User: Which surface of this Streptomyces integrase does the nanobody cover?

Target: MDRHRIPDDLLAAQTAWYVTYERLVSVQHTGAAVHRRHLLALSRRIAAHPFWETPAGTPAARVELKEIGRRLAARDAAP

Starting binder: QWQLVESGGGLVQAGGSLRLSCTASGFIFSEYPMAWYRQTAGNEREWVAFILDPDLIVYAKSVKGRFTISRDNAKNTVYLQMNSLKPEDTAVYYCATEEELEGGRYITHWGQGTPVTVSS

Predicted starting complex, target first:
């Protein structure tokens, strides 16, 4: 997996998105509306990232970003 | 009225430290992600750090390991602790948050900015 092409901040944002999604669906935190707001804010940051305007910002890179982010979020799931 | 007020900027020598603060009003601070951006003359604003809650924090690569974002929801304040400062960190620093509007639209609220100069 070619990790050096995806910026660390974009990867961290995608990872945070999956962590937030798991919180929303698990109902482990009060304020489901707060988690939904967090998901939207993360989605906007991910979508607006300048990486997508570079040659490396391909549809394949978007799939790779999601796969890596989901995997990293699974490692960070427990307190 | 959503307001964000930054403070703590100044002149520091390379290798030094500064702590920025941003006090918020006009919204339920604890429910909103907060971010720090910075801007040098002639360039677009550059994202620096983003905090949703104490255990969900994202840093730009250029500052990871040197800067720490934190928040105190009881004081409606977000902080940026900047250590090991470099001349390339010289910028005006802004805190920001996003307000959802009707129809799925949103706007970004910015503070006035606090200038940071790191001398070599």
């Amino acid at each position: 997996m070619d990790r050096h092409r995806i910026p660390d901040d974009l990867l961290a944002a995608q990872t945070a998105w999956y962590v937030t999604y798991e919180r929303l669906v698990s109902v482990q935190h009060t304020g489901a509306a707060v988690h939904r707001r967090h998901l939207l804010a993360l989605s906007r940051r991910i979508a607006a990232h300048p990486f997508w305007e570079t040659p490396a910002g391909t549809p394949a890179a978007r799939v790779e970003l999601k796969e890596i982010g989901r995997r990293l979020a699974a490692r960070d799931a427990a307190p | 009225q959503w307001q964000l007020v930054e403070s703590g900027g100044g002149l520091v020598q390379a290798g030094g430290s500064l702590r920025l603060s941003c006090t918020a009003s006009g919204f339920i601070f604890s429910e909103y992600p907060m971010a720090w951006y910075r801007q040098t003359a002639g360039n677009e604003r550059e994202w620096v750090a983003f905090i949703l809650d104490p255990d969900l924090i994202v840093y730009a690569k250029s500052v990871k390991g040197r800067f720490t974002i934190s928040r105190d929801n009881a004081k409606n304040t977000v902080y940026l602790q900047m250590n090991s400062l470099k001349p390339e960190d010289t910028a005006v620093y802004y805190c920001a948050t996003e307000e959802e509007l009707e129809g799925g639209r949103y706007i970004t609220h910015w503070g006035q900015g606090t200038p940071v100069t790191v001398s070599s």

Reply: It covers a helical face where alanines and other nonpolar side chains lie among arginines. All structures and outcomes here are computed predictions, untested by experiment. Numbering is sequential along each chain, not by an antibody scheme. Substituted residues are the binder's, and the partners they touch are the target's.

User: Are Asp53 to Ser, Val58 to Tyr and Tyr106 to Gly likely to make the binder stickier?

Reply: Asp53 forms a salt bridge with Arg23, Val58 touches Ala12, and Tyr106 rests against Arg44. The variant is likely much stickier and becomes the working design. Ser53 and Gly106 only graze their partners, but Tyr58 spans Ala12, Thr15 and Ala16. Its ring may suit that flat patch, though the substitutions share the credit.

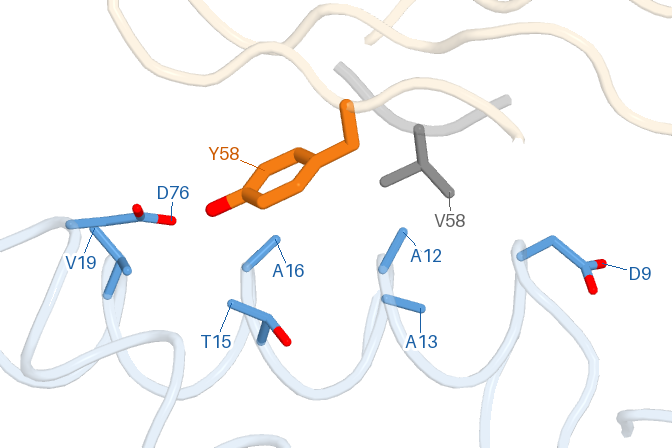
Val58 to Tyr near Ala12, Thr15 and Ala16, with the old side chain gray, the new orange and target residues blue. The close-ups each come from a single predicted structure, whose polar contacts are dashed; the text goes by what most predictions agree on, which may be fewer bonds.

User: How do Leu52 to Asn, Leu56 to Phe and Gly104 to Ala change affinity?

Reply: Leu52 touches His38, Leu56 meets Val19 and Arg23, and Gly104 grazes Arg44. This step probably lowers affinity sharply. No reliable binding arrangement emerges, so contacts cannot explain why.

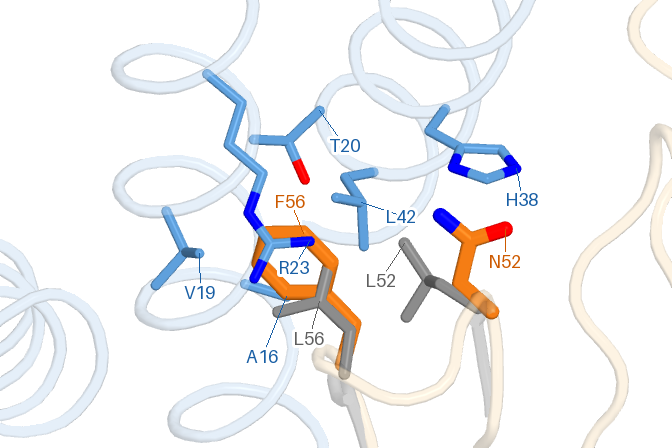
Leu56 to Phe and Leu52 to Asn, overlaid on the earlier pose near Val19, Arg23 and His38.

User: Explain how Tyr32 to Gly, Tyr58 to Leu and Gly104 to Leu change binding.

Reply: Tyr32 hydrogen-bonds to Arg37, Tyr58 covers its patch, and Gly104 grazes Arg44. Predicted binding erodes badly. The binder shifts, positions 32 and 104 have no lasting contact, and Leu58 misses Thr15. Losing both rings may loosen the fit.

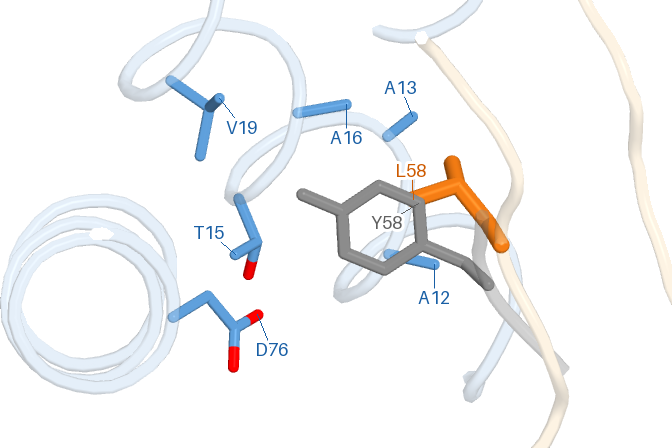
Tyr58 to Leu near Ala12, Thr15 and Ala16.

User: Do Tyr32 to Asp, Leu52 to Phe and Arg105 to Asp improve on the working design?

Reply: Tyr32 holds Arg37, Leu52 meets His38, and Arg105 skims Arg44. The prediction is a large step backward, with placement too uncertain to show a cause.

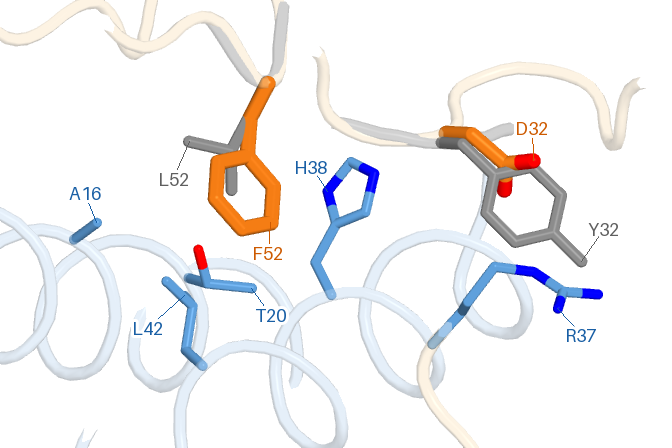
Leu52 to Phe and Tyr32 to Asp, overlaid on the earlier pose near Arg37 and His38.

User: I'm considering ordering Tyr32 to His with Glu98 to Asp. Does it bind better or worse?

Reply: Tyr32 hydrogen-bonds to Arg37, and Glu98 pairs with Arg44. Predicted binding improves, and both substitutions carry forward. His32 only brushes Ala41 and Arg44, while Asp98 keeps the salt bridge and adds Ala41 and Arg45. The shorter acid may allow a closer fit.

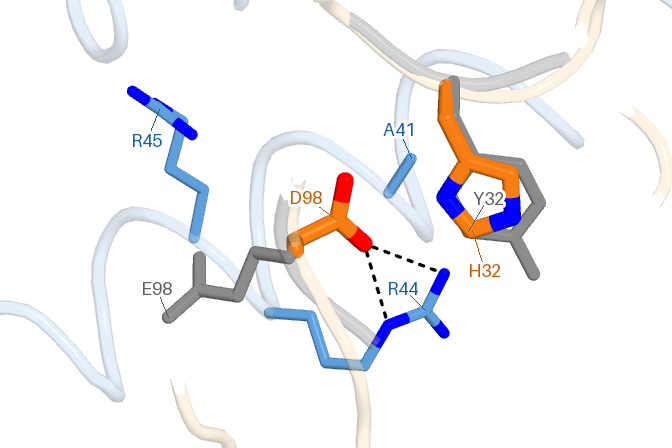
Glu98 to Asp and Tyr32 to His near Ala41, Arg44 and Arg45, with the old binder overlaid on the new pose.

User: Is Glu31 to Asp with Leu52 to Val worse at binding?

Reply: Glu31 pairs with Arg37, and Leu52 touches His38. The variant is predicted to be better and becomes the working design. Both contacts survive, while binder Pro33 gains Ala41 and binder Phe50 regains Ala12. Shorter side chains may let their neighbors settle in.

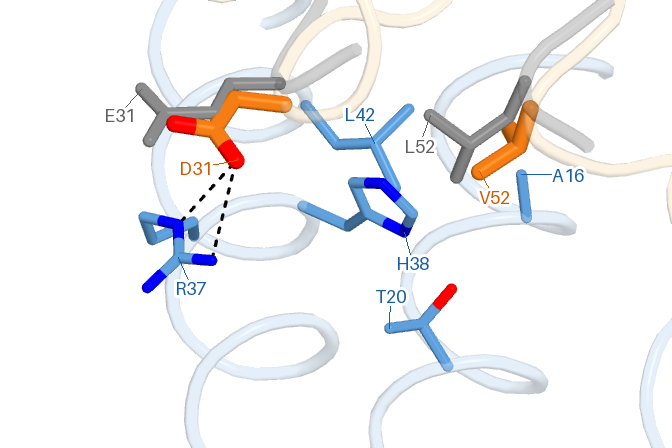
Glu31 to Asp and Leu52 to Val near Arg37 and His38.

User: Are Phe50 to Pro and Leu56 to Tyr likely to make it stickier?

Reply: Phe50 sits among Ala12, Ala13, Leu42 and Arg45, and Leu56 against Ala16 and Val19. It is likely far less sticky. There is no dependable pose to interpret, though proline might distort the binder's strand.

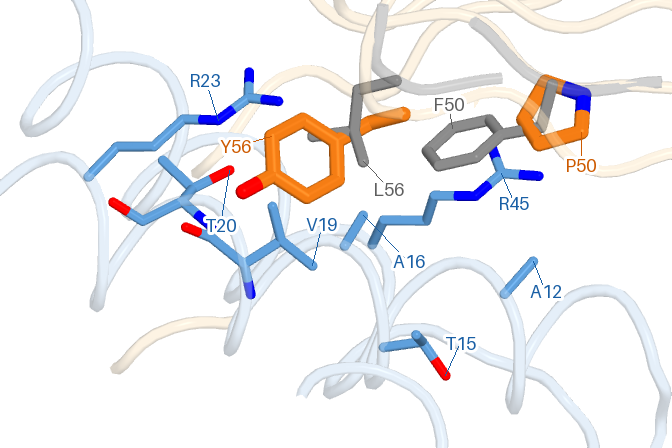
Leu56 to Tyr and Phe50 to Pro, overlaid on the earlier pose near Ala12, Val19 and Arg45.

User: How do Phe50 to Trp, Val52 to His and Tyr58 to Met change affinity?

Reply: Both rings lie on the alanine patch around Ala12, and Val52 meets His38. Affinity probably falls steeply. The binder shifts: Trp50 keeps only Arg45, His52 meets Ala41, and Met58 trades Thr15 for Ala13 and Leu42. Extra bulk may crowd the center.

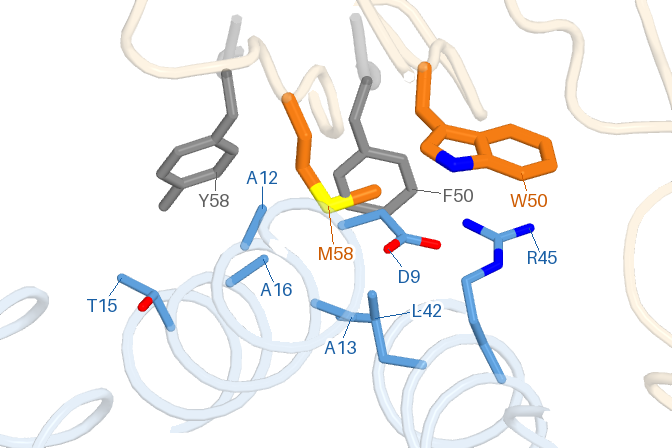
Tyr58 to Met and Phe50 to Trp near Ala12, Leu42 and Arg45.

User: Briefly, what do Asp31 to Lys, Tyr58 to Ile and Gly106 to Trp do?

Reply: Asp31 pairs with Arg37, Tyr58 covers its patch, and Gly106 skims Arg44 and Ala48. Modelled binding erodes severely. Trp106 presses against both partners in a shifted pose, but Lys31 leaves Arg37 and Ile58 misses Thr15. Those losses plausibly outweigh the added packing.

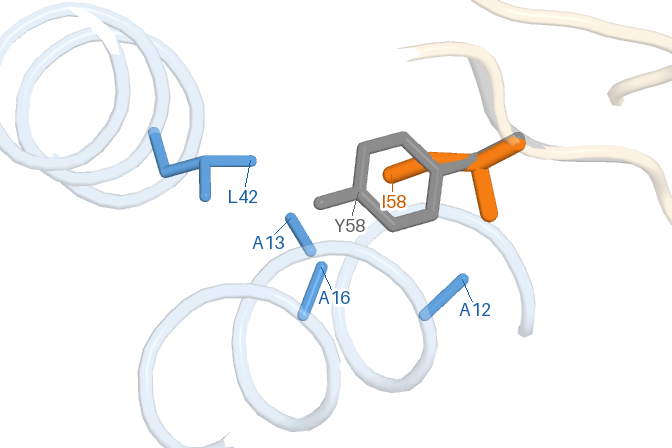
Tyr58 to Ile near Ala12 and Ala16, with the old binder overlaid on the new pose.

User: Is Asp31 to Glu with Arg105 to Trp an improvement?

Reply: Asp31 pairs with Arg37, while Arg105 hardly reaches Arg44. This is a predicted step backward. Glu31 keeps the salt bridge and Trp105 finds no stable partner, so the contacts leave the decline unexplained.

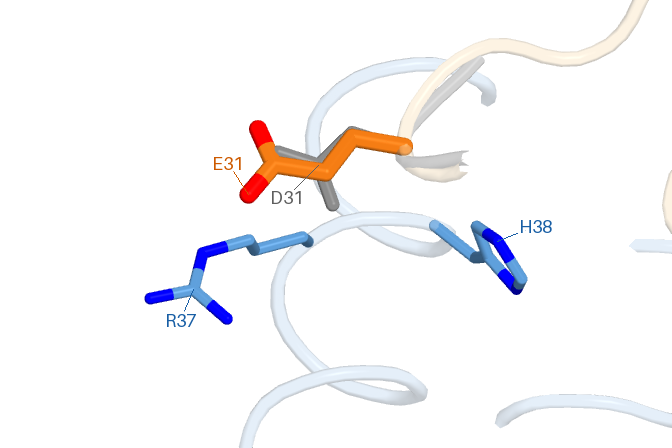
Asp31 to Glu near Arg37 and His38.

User: If I order Asp31 to Glu, Val52 to Leu and Tyr58 to Val, is binding better or worse?

Reply: The current residues meet Arg37, His38 and the alanine patch, respectively. Expected binding is much worse. Leu52 adds Leu42, but Glu31 disengages and Val58 retains only Ala12, suggesting that valine covers too little.

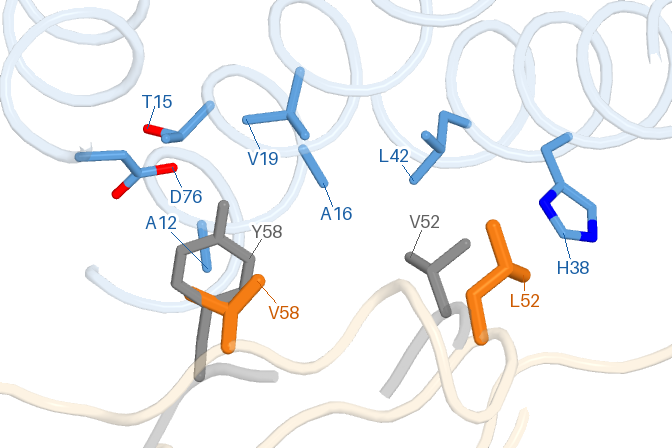
Tyr58 to Val and Val52 to Leu near Ala12, His38 and Leu42.

User: Is Asp31 to Lys with Val52 to Leu worse than the working design?

Reply: Asp31 pairs with Arg37, and Val52 touches His38. Computed binding is far worse. Leu52 again adds Leu42, while Lys31 lies against Arg37 without a salt bridge. Putting a positive charge beside arginine probably contributes.

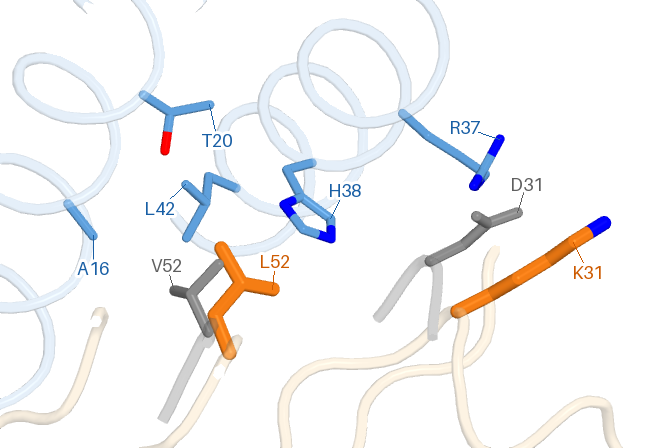
Val52 to Leu and Asp31 to Lys near Arg37, His38 and Leu42.

User: Are Asp31 to His, Tyr58 to Arg and Gly104 to Asp likely to add stickiness?

Reply: Asp31 holds Arg37, Tyr58 spans its patch, and Gly104 brushes Arg44. The variant is likely much less sticky. His31 hydrogen-bonds to Arg37, Asp104 grazes Ala47, and Arg58 pairs with Asp76 but abandons Thr15 and Ala16. The new salt bridge apparently cannot repay the losses, which include binder Asp98's bridge to Arg44.

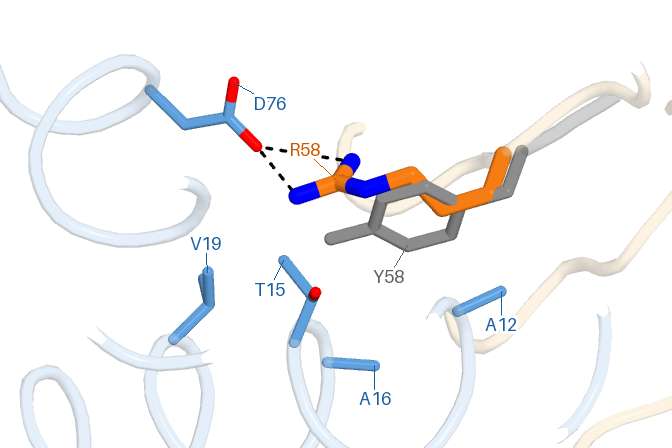
Tyr58 to Arg near Ala12 and Asp76.

User: How do Phe50 to Asp and Asp98 to Gln change affinity?

Reply: Phe50 fills the center near Leu42, and Asp98 touches Ala41 and pairs with Arg44. Affinity probably drops greatly. Both replacements turn to Arg45, Asp50 through a salt bridge and Gln98 through a hydrogen bond. These seem poor compensation for lost nonpolar packing.

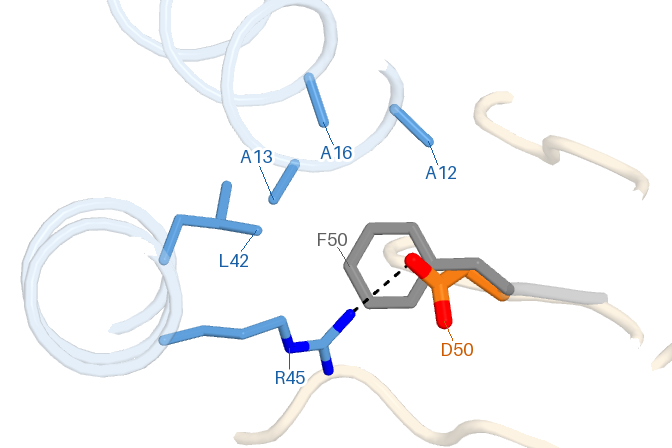
Phe50 to Asp near Ala13, Leu42 and Arg45.

User: Explain how Asp31 to Leu and Ser53 to Trp change binding.

Reply: Asp31 pairs with Arg37, and Ser53 skims Arg23. Predicted binding erodes. Leu31 touches Val34 and Arg37, and Trp53 reaches Thr20, Arg23, His35 and His38. However, binder positions 31, 55 and 98 lose their existing salt bridges, which may matter more, even with Asp98 switching to Arg45.

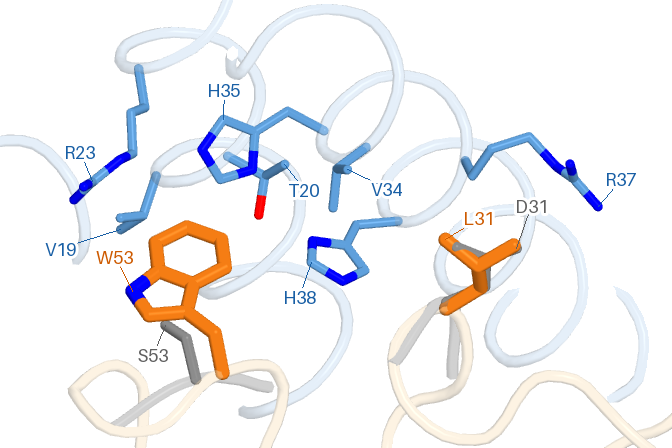
Asp31 to Leu and Ser53 to Trp near Arg23, Arg37 and His38.

User: Does His32 to Gln with Tyr58 to His improve on the working design?

Reply: His32 brushes His38, Ala41 and Arg44, while Tyr58 covers Ala12, Thr15 and Ala16. The prediction is a major setback. Gln32 grazes only Ala41, His58 misses Ala16, and binder Asp98 loses its bridge to Arg44. The smaller, more polar ring may suit alanines poorly.

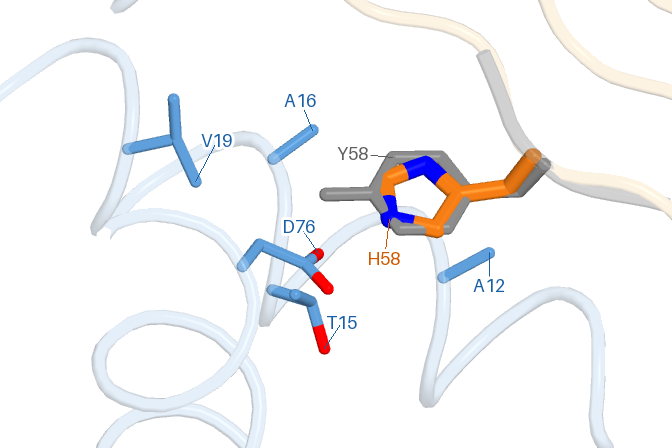
Tyr58 to His near Ala12, Thr15 and Ala16.

User: Would a variant with Ala35 to Gly, Phe50 to Tyr and Asp98 to Leu bind better or worse?

Reply: Ala35 skims Arg45, Phe50 fills the center, and Asp98 pairs with Arg44. Expected binding drops sharply. Gly35 has no firm contact, Tyr50 hydrogen-bonds to Arg45 but loses Ala12, and Leu98 rests against both arginines. Binder positions 98 and 100 both lose their bridges to Arg44, a plausible cause.

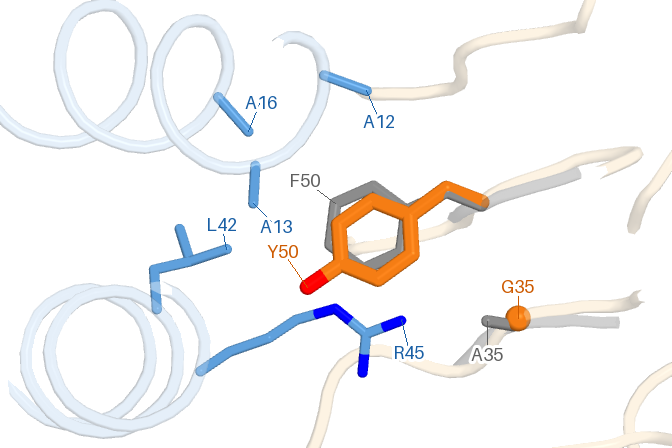
Phe50 to Tyr and Ala35 to Gly near Ala12, Leu42 and Arg45.

User: Is Asp31 to Lys with Leu56 to Ile worse at binding?

Reply: Asp31 pairs with Arg37, and Leu56 touches Ala16 and Val19. It is predicted to be worse. Ile56 adds Arg23, but Lys31 sits close to Arg37, where repulsion is likely, and binder Asp98 loses its bridge to Arg44.

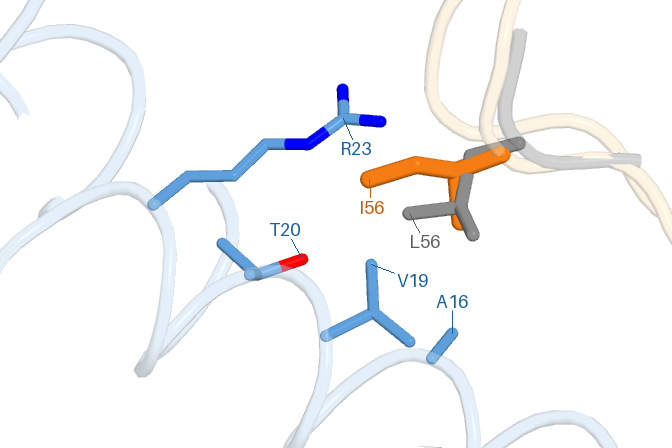
Leu56 to Ile near Ala16, Val19 and Arg23.

User: Which design comes out best?

Reply: The one carrying Glu31 to Asp, Tyr32 to His, Leu52 to Val, Asp53 to Ser, Val58 to Tyr, Glu98 to Asp and Tyr106 to Gly. It is predicted to bind far better than the start.

Its sequence: QWQLVESGGGLVQAGGSLRLSCTASGFIFSDHPMAWYRQTAGNEREWVAFIVSPDLIYYAKSVKGRFTISRDNAKNTVYLQMNSLKPEDTAVYYCATDEELEGGRGITHWGQGTPVTVSS

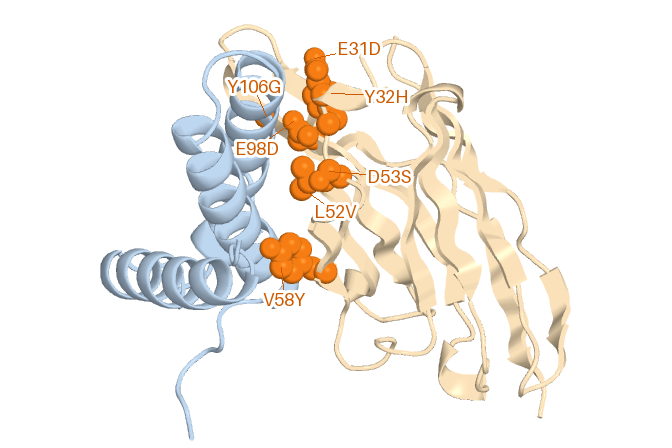
The final complex, with the target pale blue, the binder pale orange and side chains that differ from the start as orange spheres.

User: What does this target want from a binder?

Reply: The predictions favor a nonpolar center edged with acids. Binder Phe50 and Tyr58 cover the target's alanine patch and reach Leu42 and Thr15, respectively, supported by binder Pro33, Trp47, Leu56 and a compact Val52. Around them, binder Asp31 pairs with target Arg37, Asp55 with Arg23, and Asp98 and Glu100 with Arg44, with the shorter acid preferred at 31 and 98.

They disfavor replacing the rings at 50 and 58, enlarging 52, putting lysine at 31, or trading salt bridges for extra bulk. Because every step combines substitutions, these preferences are inferred from recurring patterns.